Substitutions in a minibinder against a Rubrivirga DUF2442 protein

The target, a DUF2442 domain-containing protein from Rubrivirga: MALRTIVSARPAHEGVLHVRFASGEERLFDTRPFQRSDFFQRLADPGYFAQVRVEAGTVTWPEGHDFDPGTVFARGEEVGASAGRAR

The starting 70-residue minibinder: MSIEDLVKYIIKNLKEHPGLPYLSFKVDKKDADEVIDILEEKYAEEYNFEIRRYESDDDETVFLRVYHRQ

A model of the two together, with the target as the first chain:
């Protein structure tokens, strides 16, 4: 069951999304490991990647590619974790 | 791409991503019912999946979410 609803998403840097959940939590979700597959290889194109939007609580691209919020939350890296602890 | 080729494409990609709860596929509205019928009649025993349809941004396509059924 997906307990985390995504409310916004945008490219952070090539292949990585900055996503915000309804809880207020923010994650960096790296799509590059998925881009090695035939299905997700379109995400390697920066122009296509930039067309991401939030639809029904998921991140979605125009040709139908999407990732469920549970996967994004579980695999995403918490925003600011390394910066806050390093100094 | 024929409808049968599209069905085989869907099955192939589901098998390559067992760790995701579903994959979403954009298909022409005119083909969607037949794609669903073939998946449910010819492949559902082997792959145990569930299919949900939802609207896309244009009037000529739909998204099919094909879930790994529990």
């Amino acid at each position: 069951m997906a307990l985390r609803t995504i409310v916004s998403a945008r490219p952070a840097h090539e292949g990585v999304l900055h996503v915000r959940f309804a809880s207020g939590e923010e994650r960096l979700f790296d799509t590059r490991p998925f881009q090695r597959s035939d299905f997700f290889q379109r995400l390697a194109d920066p122009g296509y990647f930039a067309q991401v939007r939030v639809e029904a609580g998921t991140v979605t691209w125009p040709e139908g590619h999407d990732f469920d919020p549970g996967t994004v939350f579980a695999r995403g890296e918490e925003v600011g974790a390394s910066a806050g602890r390093a100094r | 791409m024929s409808i049968e080729d599209l069905v085989k494409y869907i099955i192939k990609n589901l098998k390559e991503h067992p760790g995701l709860p579903y994959l979403s596929f954009k298909v022409d509205k005119k083909d969607a019912d037949e794609v669903i019928d073939i998946l449910e009649e010819k492949y559902a025993e082997e792959y145990n999946f569930e299919i949900r349809r939802y609207e896309s941004d244009d009037d000529e396509t739909v998204f099919l979410r094909v879930y790994h059924r529990q």

The site has two parts. Target F34, F39 and F40 form an aromatic patch, met by binder Y9, N13, H17, L20, L23 and F25, while binder K12 pairs with nearby target D38. Target P62 to D68 form an acidic stretch, met by binder P21, Y22, S24, K26, F63 and R65.

All structures and binding outcomes here are computed predictions, not measurements. Each mutant is made from, and compared with, the best design so far, called the parent.

Mutant 1. S24->G, K26->I and F63->H are predicted to be very harmful, and the model cannot place the binder reliably. In the parent, S24 and K26 hydrogen-bond to the backbone of target G64 and P62, and F63 rests against G64. Glycine and isoleucine have no polar side chain, so this edge may lose its anchoring.

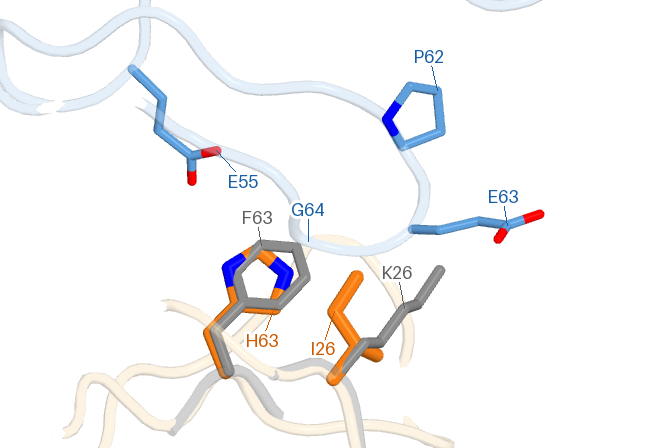
K26->I and F63->H overlaid on the parent's pose near target P62, E63 and G64, with old side chains gray, new ones orange and target residues blue. Dashes in these pictures mark polar contacts in a single prediction; the text counts only contacts that most of the models share.

Mutant 2. With S24->N and Y54->N, the modelled interaction gets much weaker and the pose is uncertain. Asparagine may not reproduce the short reach of S24 to the target G64 backbone. Binder Y54 has no lasting target contact, but replacing it could disturb the fold.

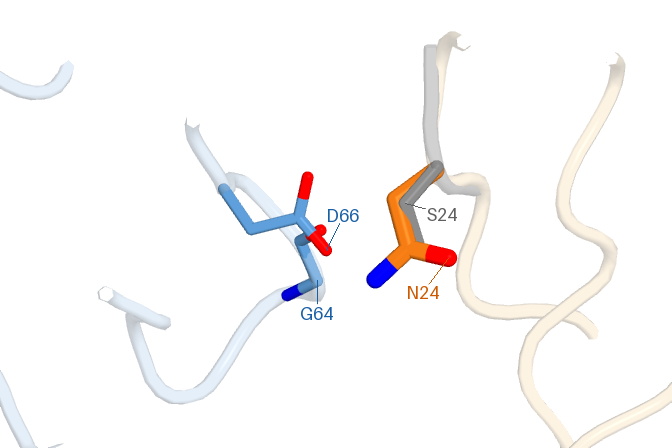
S24->N overlaid on the parent's pose, beside target G64 and D66.

Mutant 3. The combination L20->I, K26->E and R65->Q is far inferior by the score, with no dependable pose. It reshapes the leucine lying on target F34 and F40, puts a negative charge near target E63 and removes the salt bridge to target D66. Losing two positive charges beside an acidic surface is a plausible cause.

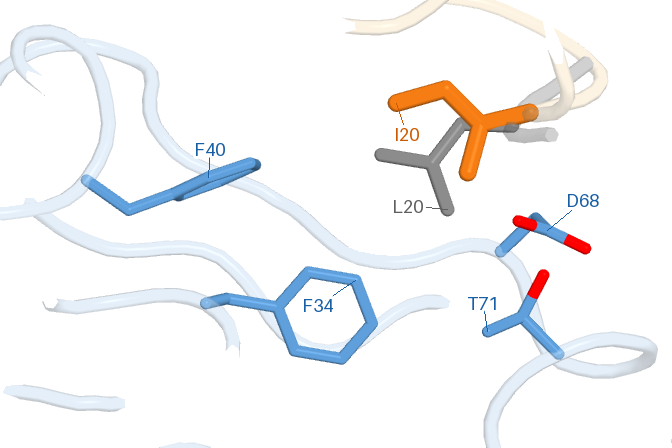
L20->I overlaid on the parent's pose, among target F34, F40, D68 and T71.

Mutant 4. A binder carrying K12->R, L20->Q, Y22->L and R65->I is predicted to bind far worse, and its position is unresolved. Arginine keeps the charge facing target D38. However, Q20 offers a polar group to the aromatic patch, and neither the Y22 hydrogen bond nor the R65 salt bridge to target D66 can be made by an aliphatic replacement.

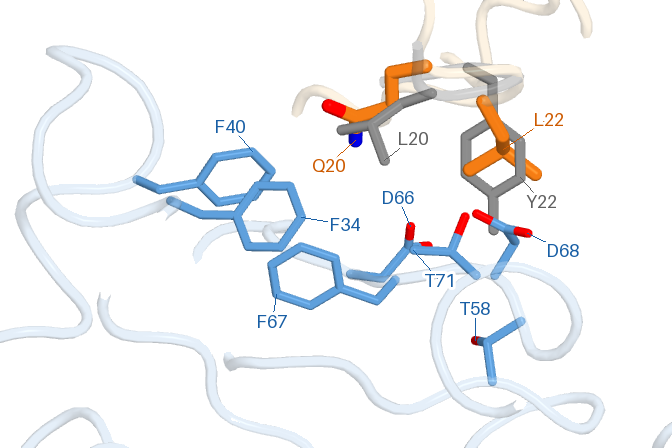
Y22->L and L20->Q overlaid on the parent's pose, with target F34, F40 and D66 to D68.

Mutant 5. D5->E, G19->E, S24->T and R53->Q are together predicted to be helpful, and this becomes the parent. T24 hydrogen-bonds to target D66, where serine bonded to G64, and Y22 lets go of D66. E19 now lies against target F34, and L20 also reaches target F67. Binder positions 5 and 53 stay off the interface. Threonine suits a strand and may hold its hydroxyl well, though its contribution is not isolated.

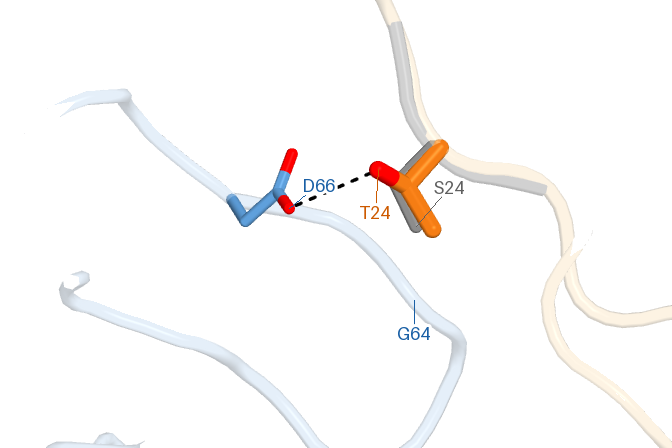
S24->T beside target G64 and D66.

Mutant 6. After E19->D and K26->R, the design is much less likely to bind, by the model. D19 trades contact with target F34 for a salt bridge to target R75. R26 keeps the backbone hydrogen bond to target P62 and forms a salt bridge with target E63. These contacts look favorable and do not readily explain the drop, although the lost F34 packing may matter.

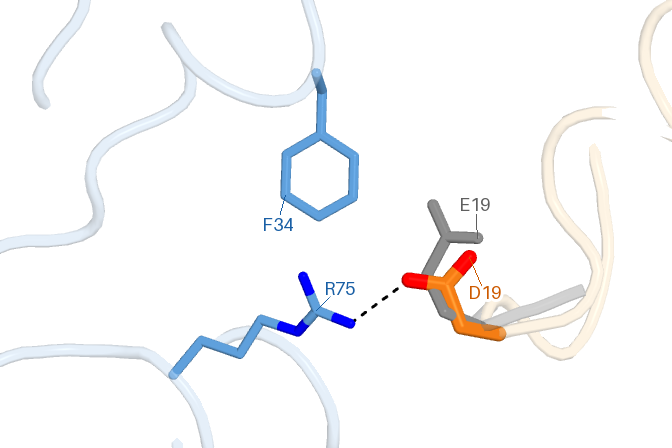
E19->D with target F34 and R75.

Mutant 7. E19->D, T24->F and F63->H make the modelled interaction far weaker, leaving no trustworthy pose. Phenylalanine cannot make the T24 hydrogen bond to target D66 and may crowd the target strand. The other two substitutions alter side chains that rest on target F34 and G64.

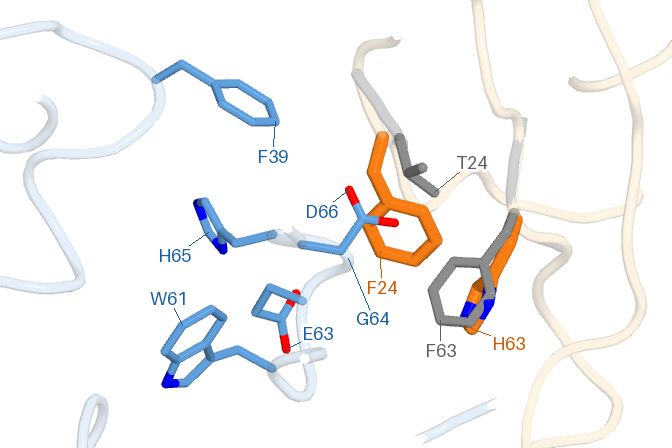
T24->F and F63->H overlaid on the parent's pose, near target F39 and E63 to D66.

Mutant 8. The model rates Y9->F, T24->Y and D57->Q as very harmful and finds no settled placement. Position 9 keeps a ring for target F39, and D57 only grazes target R53 in the parent. That makes Y24 the likeliest culprit, since its hydroxyl sits much farther out than the one that reaches target D66.

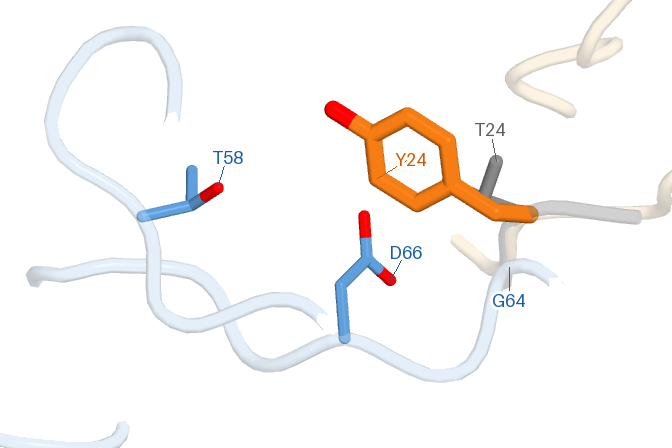
T24->Y overlaid on the parent's pose, with target T58, G64 and D66.

Mutant 9. E19->K, Y22->W, T24->G and F25->H give a design far inferior by the score. W22 spreads over target D66, F67 and D68, and H25 still meets target F39. But G24 loses the hydrogen bond to D66, K19 leaves target F34, and L20 leaves F67. The broader ring apparently cannot make up for these losses.

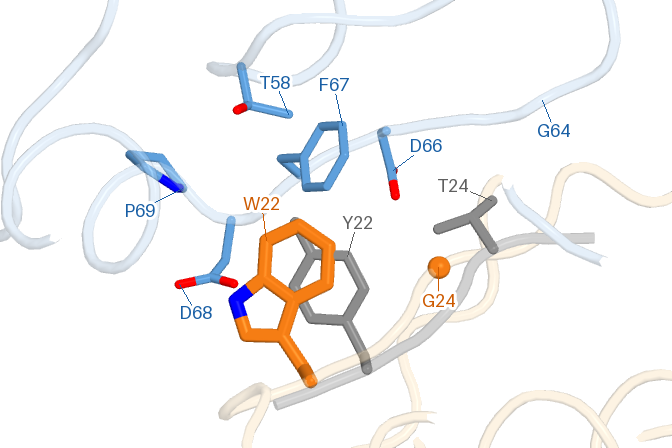
Y22->W and T24->G beside target G64 and D66 to P69.

Mutant 10. Predicted binding is much worse with Y22->H, K26->F and F63->L, and the pose is doubtful. Smaller side chains replace those on target D68 and G64. Phenylalanine offers neither lysine's hydrogen-bonding group for the target P62 backbone nor its charge near E63, which may be the costliest change.

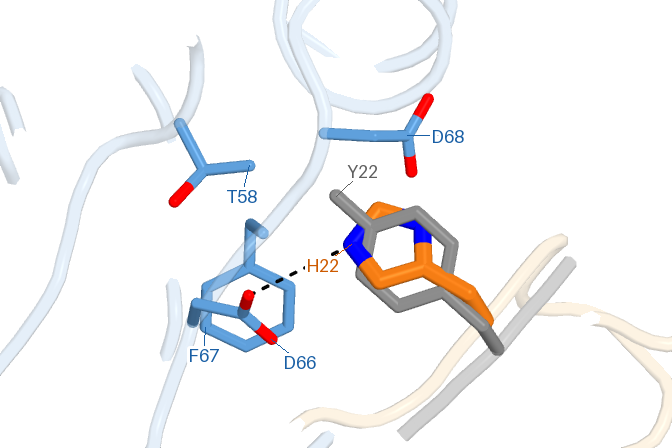
Y22->H with target T58 and D66 to D68.

Mutant 11. Y22->H, L23->I, T24->Q and R65->I leave the design far less likely to bind, by the model, which cannot dock it with confidence. Both polar partners of target D66 change, one growing longer and the other turning nonpolar. The side chains covering target D68, F39 and F40 change too, so no single cause stands out.

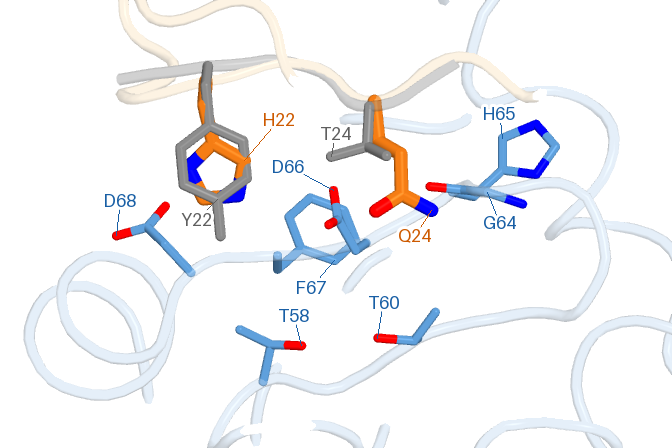
Y22->H and T24->Q overlaid on the parent's pose, along target G64 to D68.

Mutant 12. With E16->I and T61->R, the modelled interaction gets stronger, and both substitutions are carried forward. Neither old residue has a steady contact in the parent. I16 lies against target R36 and S37, with a backbone hydrogen bond to R36, while R61 forms a salt bridge with target E63. Binder H17 also gains contact with target F34 and R36, hydrogen-bonding to the latter. Removing a negative charge near target D38 may let the helix settle closer, but either substitution could supply the gain.

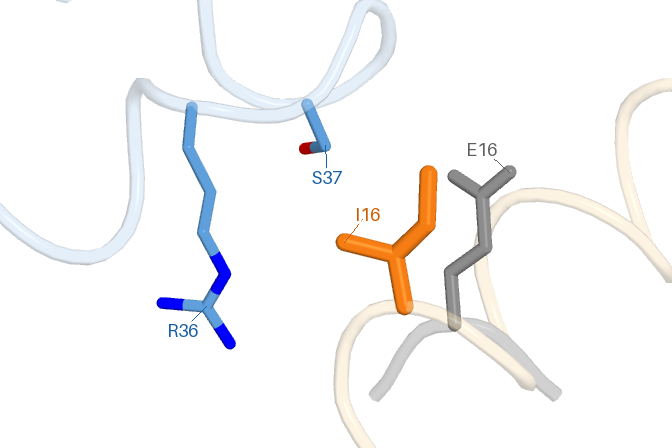
E16->I beside target R36 and S37.

Mutant 13. E60->G and Y67->F are predicted to be harmless, with no clear gain, so the parent stays. Neither binder position holds a target contact before or after, which fits the unchanged outcome.

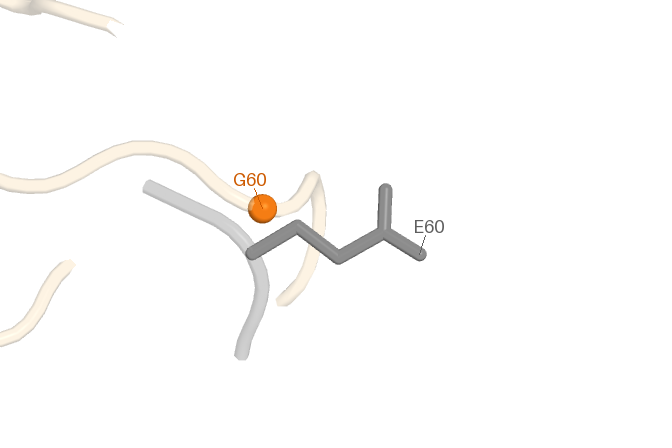
E60->G, with no target residue close enough to be drawn.

Mutant 14. K12->R and I16->F score about level with the parent and are not kept. R12 preserves the salt bridge to target D38, and F16 still covers target R36 and S37. The backbone hydrogen bond from position 16 disappears, as do the contacts of binder H17 and E19 with R36, so those links appear replaceable.

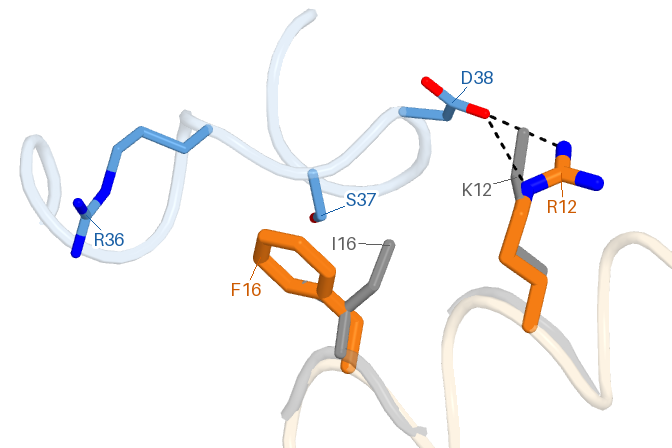
I16->F and K12->R with target R36, S37 and D38.

Mutant 15. The set K26->R, R61->T and R65->K is predicted to bind far worse, without a reliable pose. T61 gives up the salt bridge to target E63, although earlier parents manage with threonine there. The other two substitutions conserve charge, suggesting that side-chain length and shape may also matter near target P62 and D66.

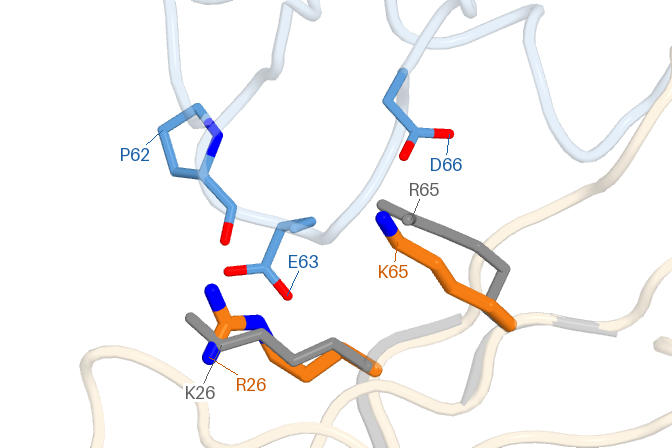
K26->R and R65->K overlaid on the parent's pose, with target P62, E63 and D66.

Mutant 16. L14->V, Y54->L and F63->N yield a design superior by the score, which becomes the parent. N63 gives up the contact with target G64, and binder K26 now lies against G64 while losing its hydrogen bond to target P62. Binder positions 14 and 54 remain off the interface. The contacts do not explain the gain, but neither the ring at 63 nor that hydrogen bond appears essential.

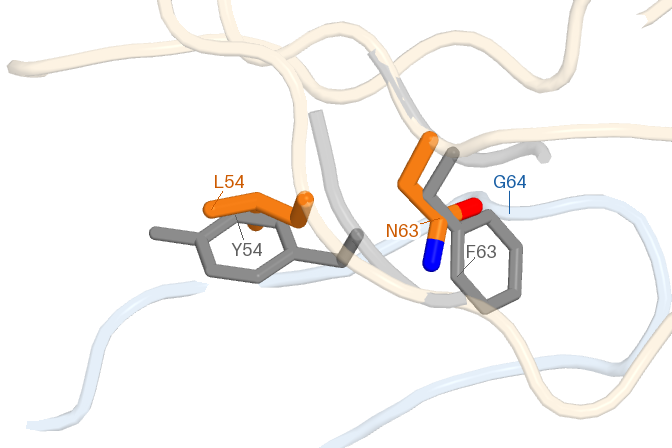
F63->N and Y54->L, with target G64.

Mutant 17. T24->S, D28->L and R61->T are predicted to be very harmful, and the placement becomes uncertain. The salt bridge to target E63 is removed, and the hydroxyl facing target D66 loses its neighboring methyl group. Binder D28 has no regular target contact. S24 and T61 coexist in the starting design, so their cost may depend on context, or L28 may be responsible.

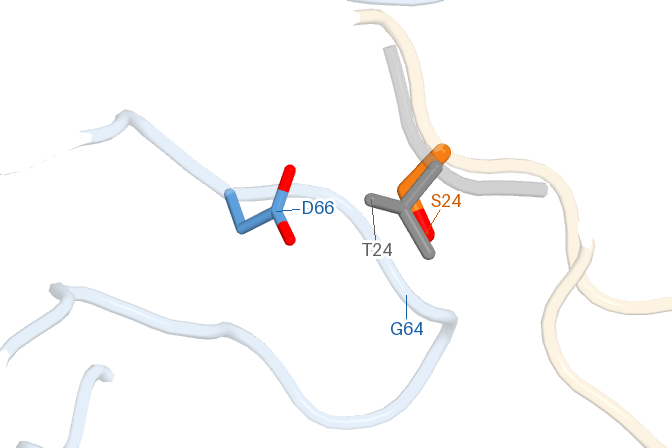
T24->S overlaid on the parent's pose, beside target G64 and D66.

The best design is mutant 16, which combines the substitutions of mutants 5, 12 and 16. It is predicted to bind far better than the start, with a confidently modelled interface.

Its sequence: MSIEELVKYIIKNVKIHPELPYLTFKVDKKDADEVIDILEEKYAEEYNFEIRQLESDDDERVNLRVYHRQ

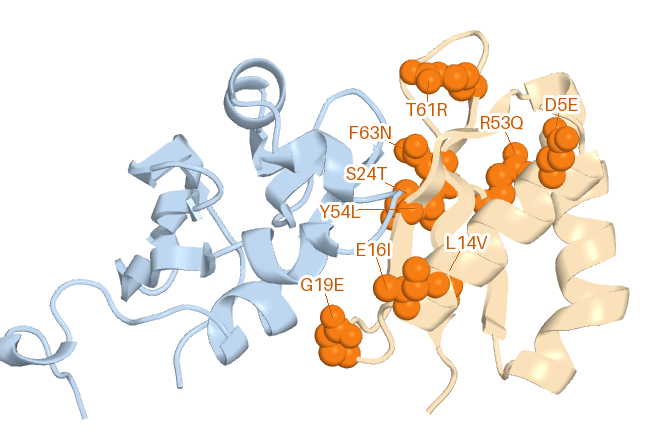
The final complex, with the target pale blue, the binder pale orange and side chains that differ from the start as orange spheres.

The predictions favor a binder that covers the aromatic patch with largely nonpolar surface: L20 and L23 over target F40, and Y9, N13, L23 and F25 around target F39. H17, E19 and L20 enclose target F34. Beside the patch, isoleucine or phenylalanine at binder 16 suits target R36 and S37, and lysine or arginine at binder 12 suits target D38.

Along the acidic stretch, they favor a compact hydroxyl at binder 24, with threonine bonding to target D66 in the best design. Around it, R65 pairs with D66, R61 pairs with target E63, K26 lies along target P62 to G64, and P21 and Y22 cover target D68.

The changes to avoid, by the model, are glycine or larger side chains at 24, shortening E19, and replacing L20, Y22, K26, R61 or R65, even where charge is conserved. Every mutant with such a change scores far worse, but each carries several substitutions, so the case against any one of them remains an inference.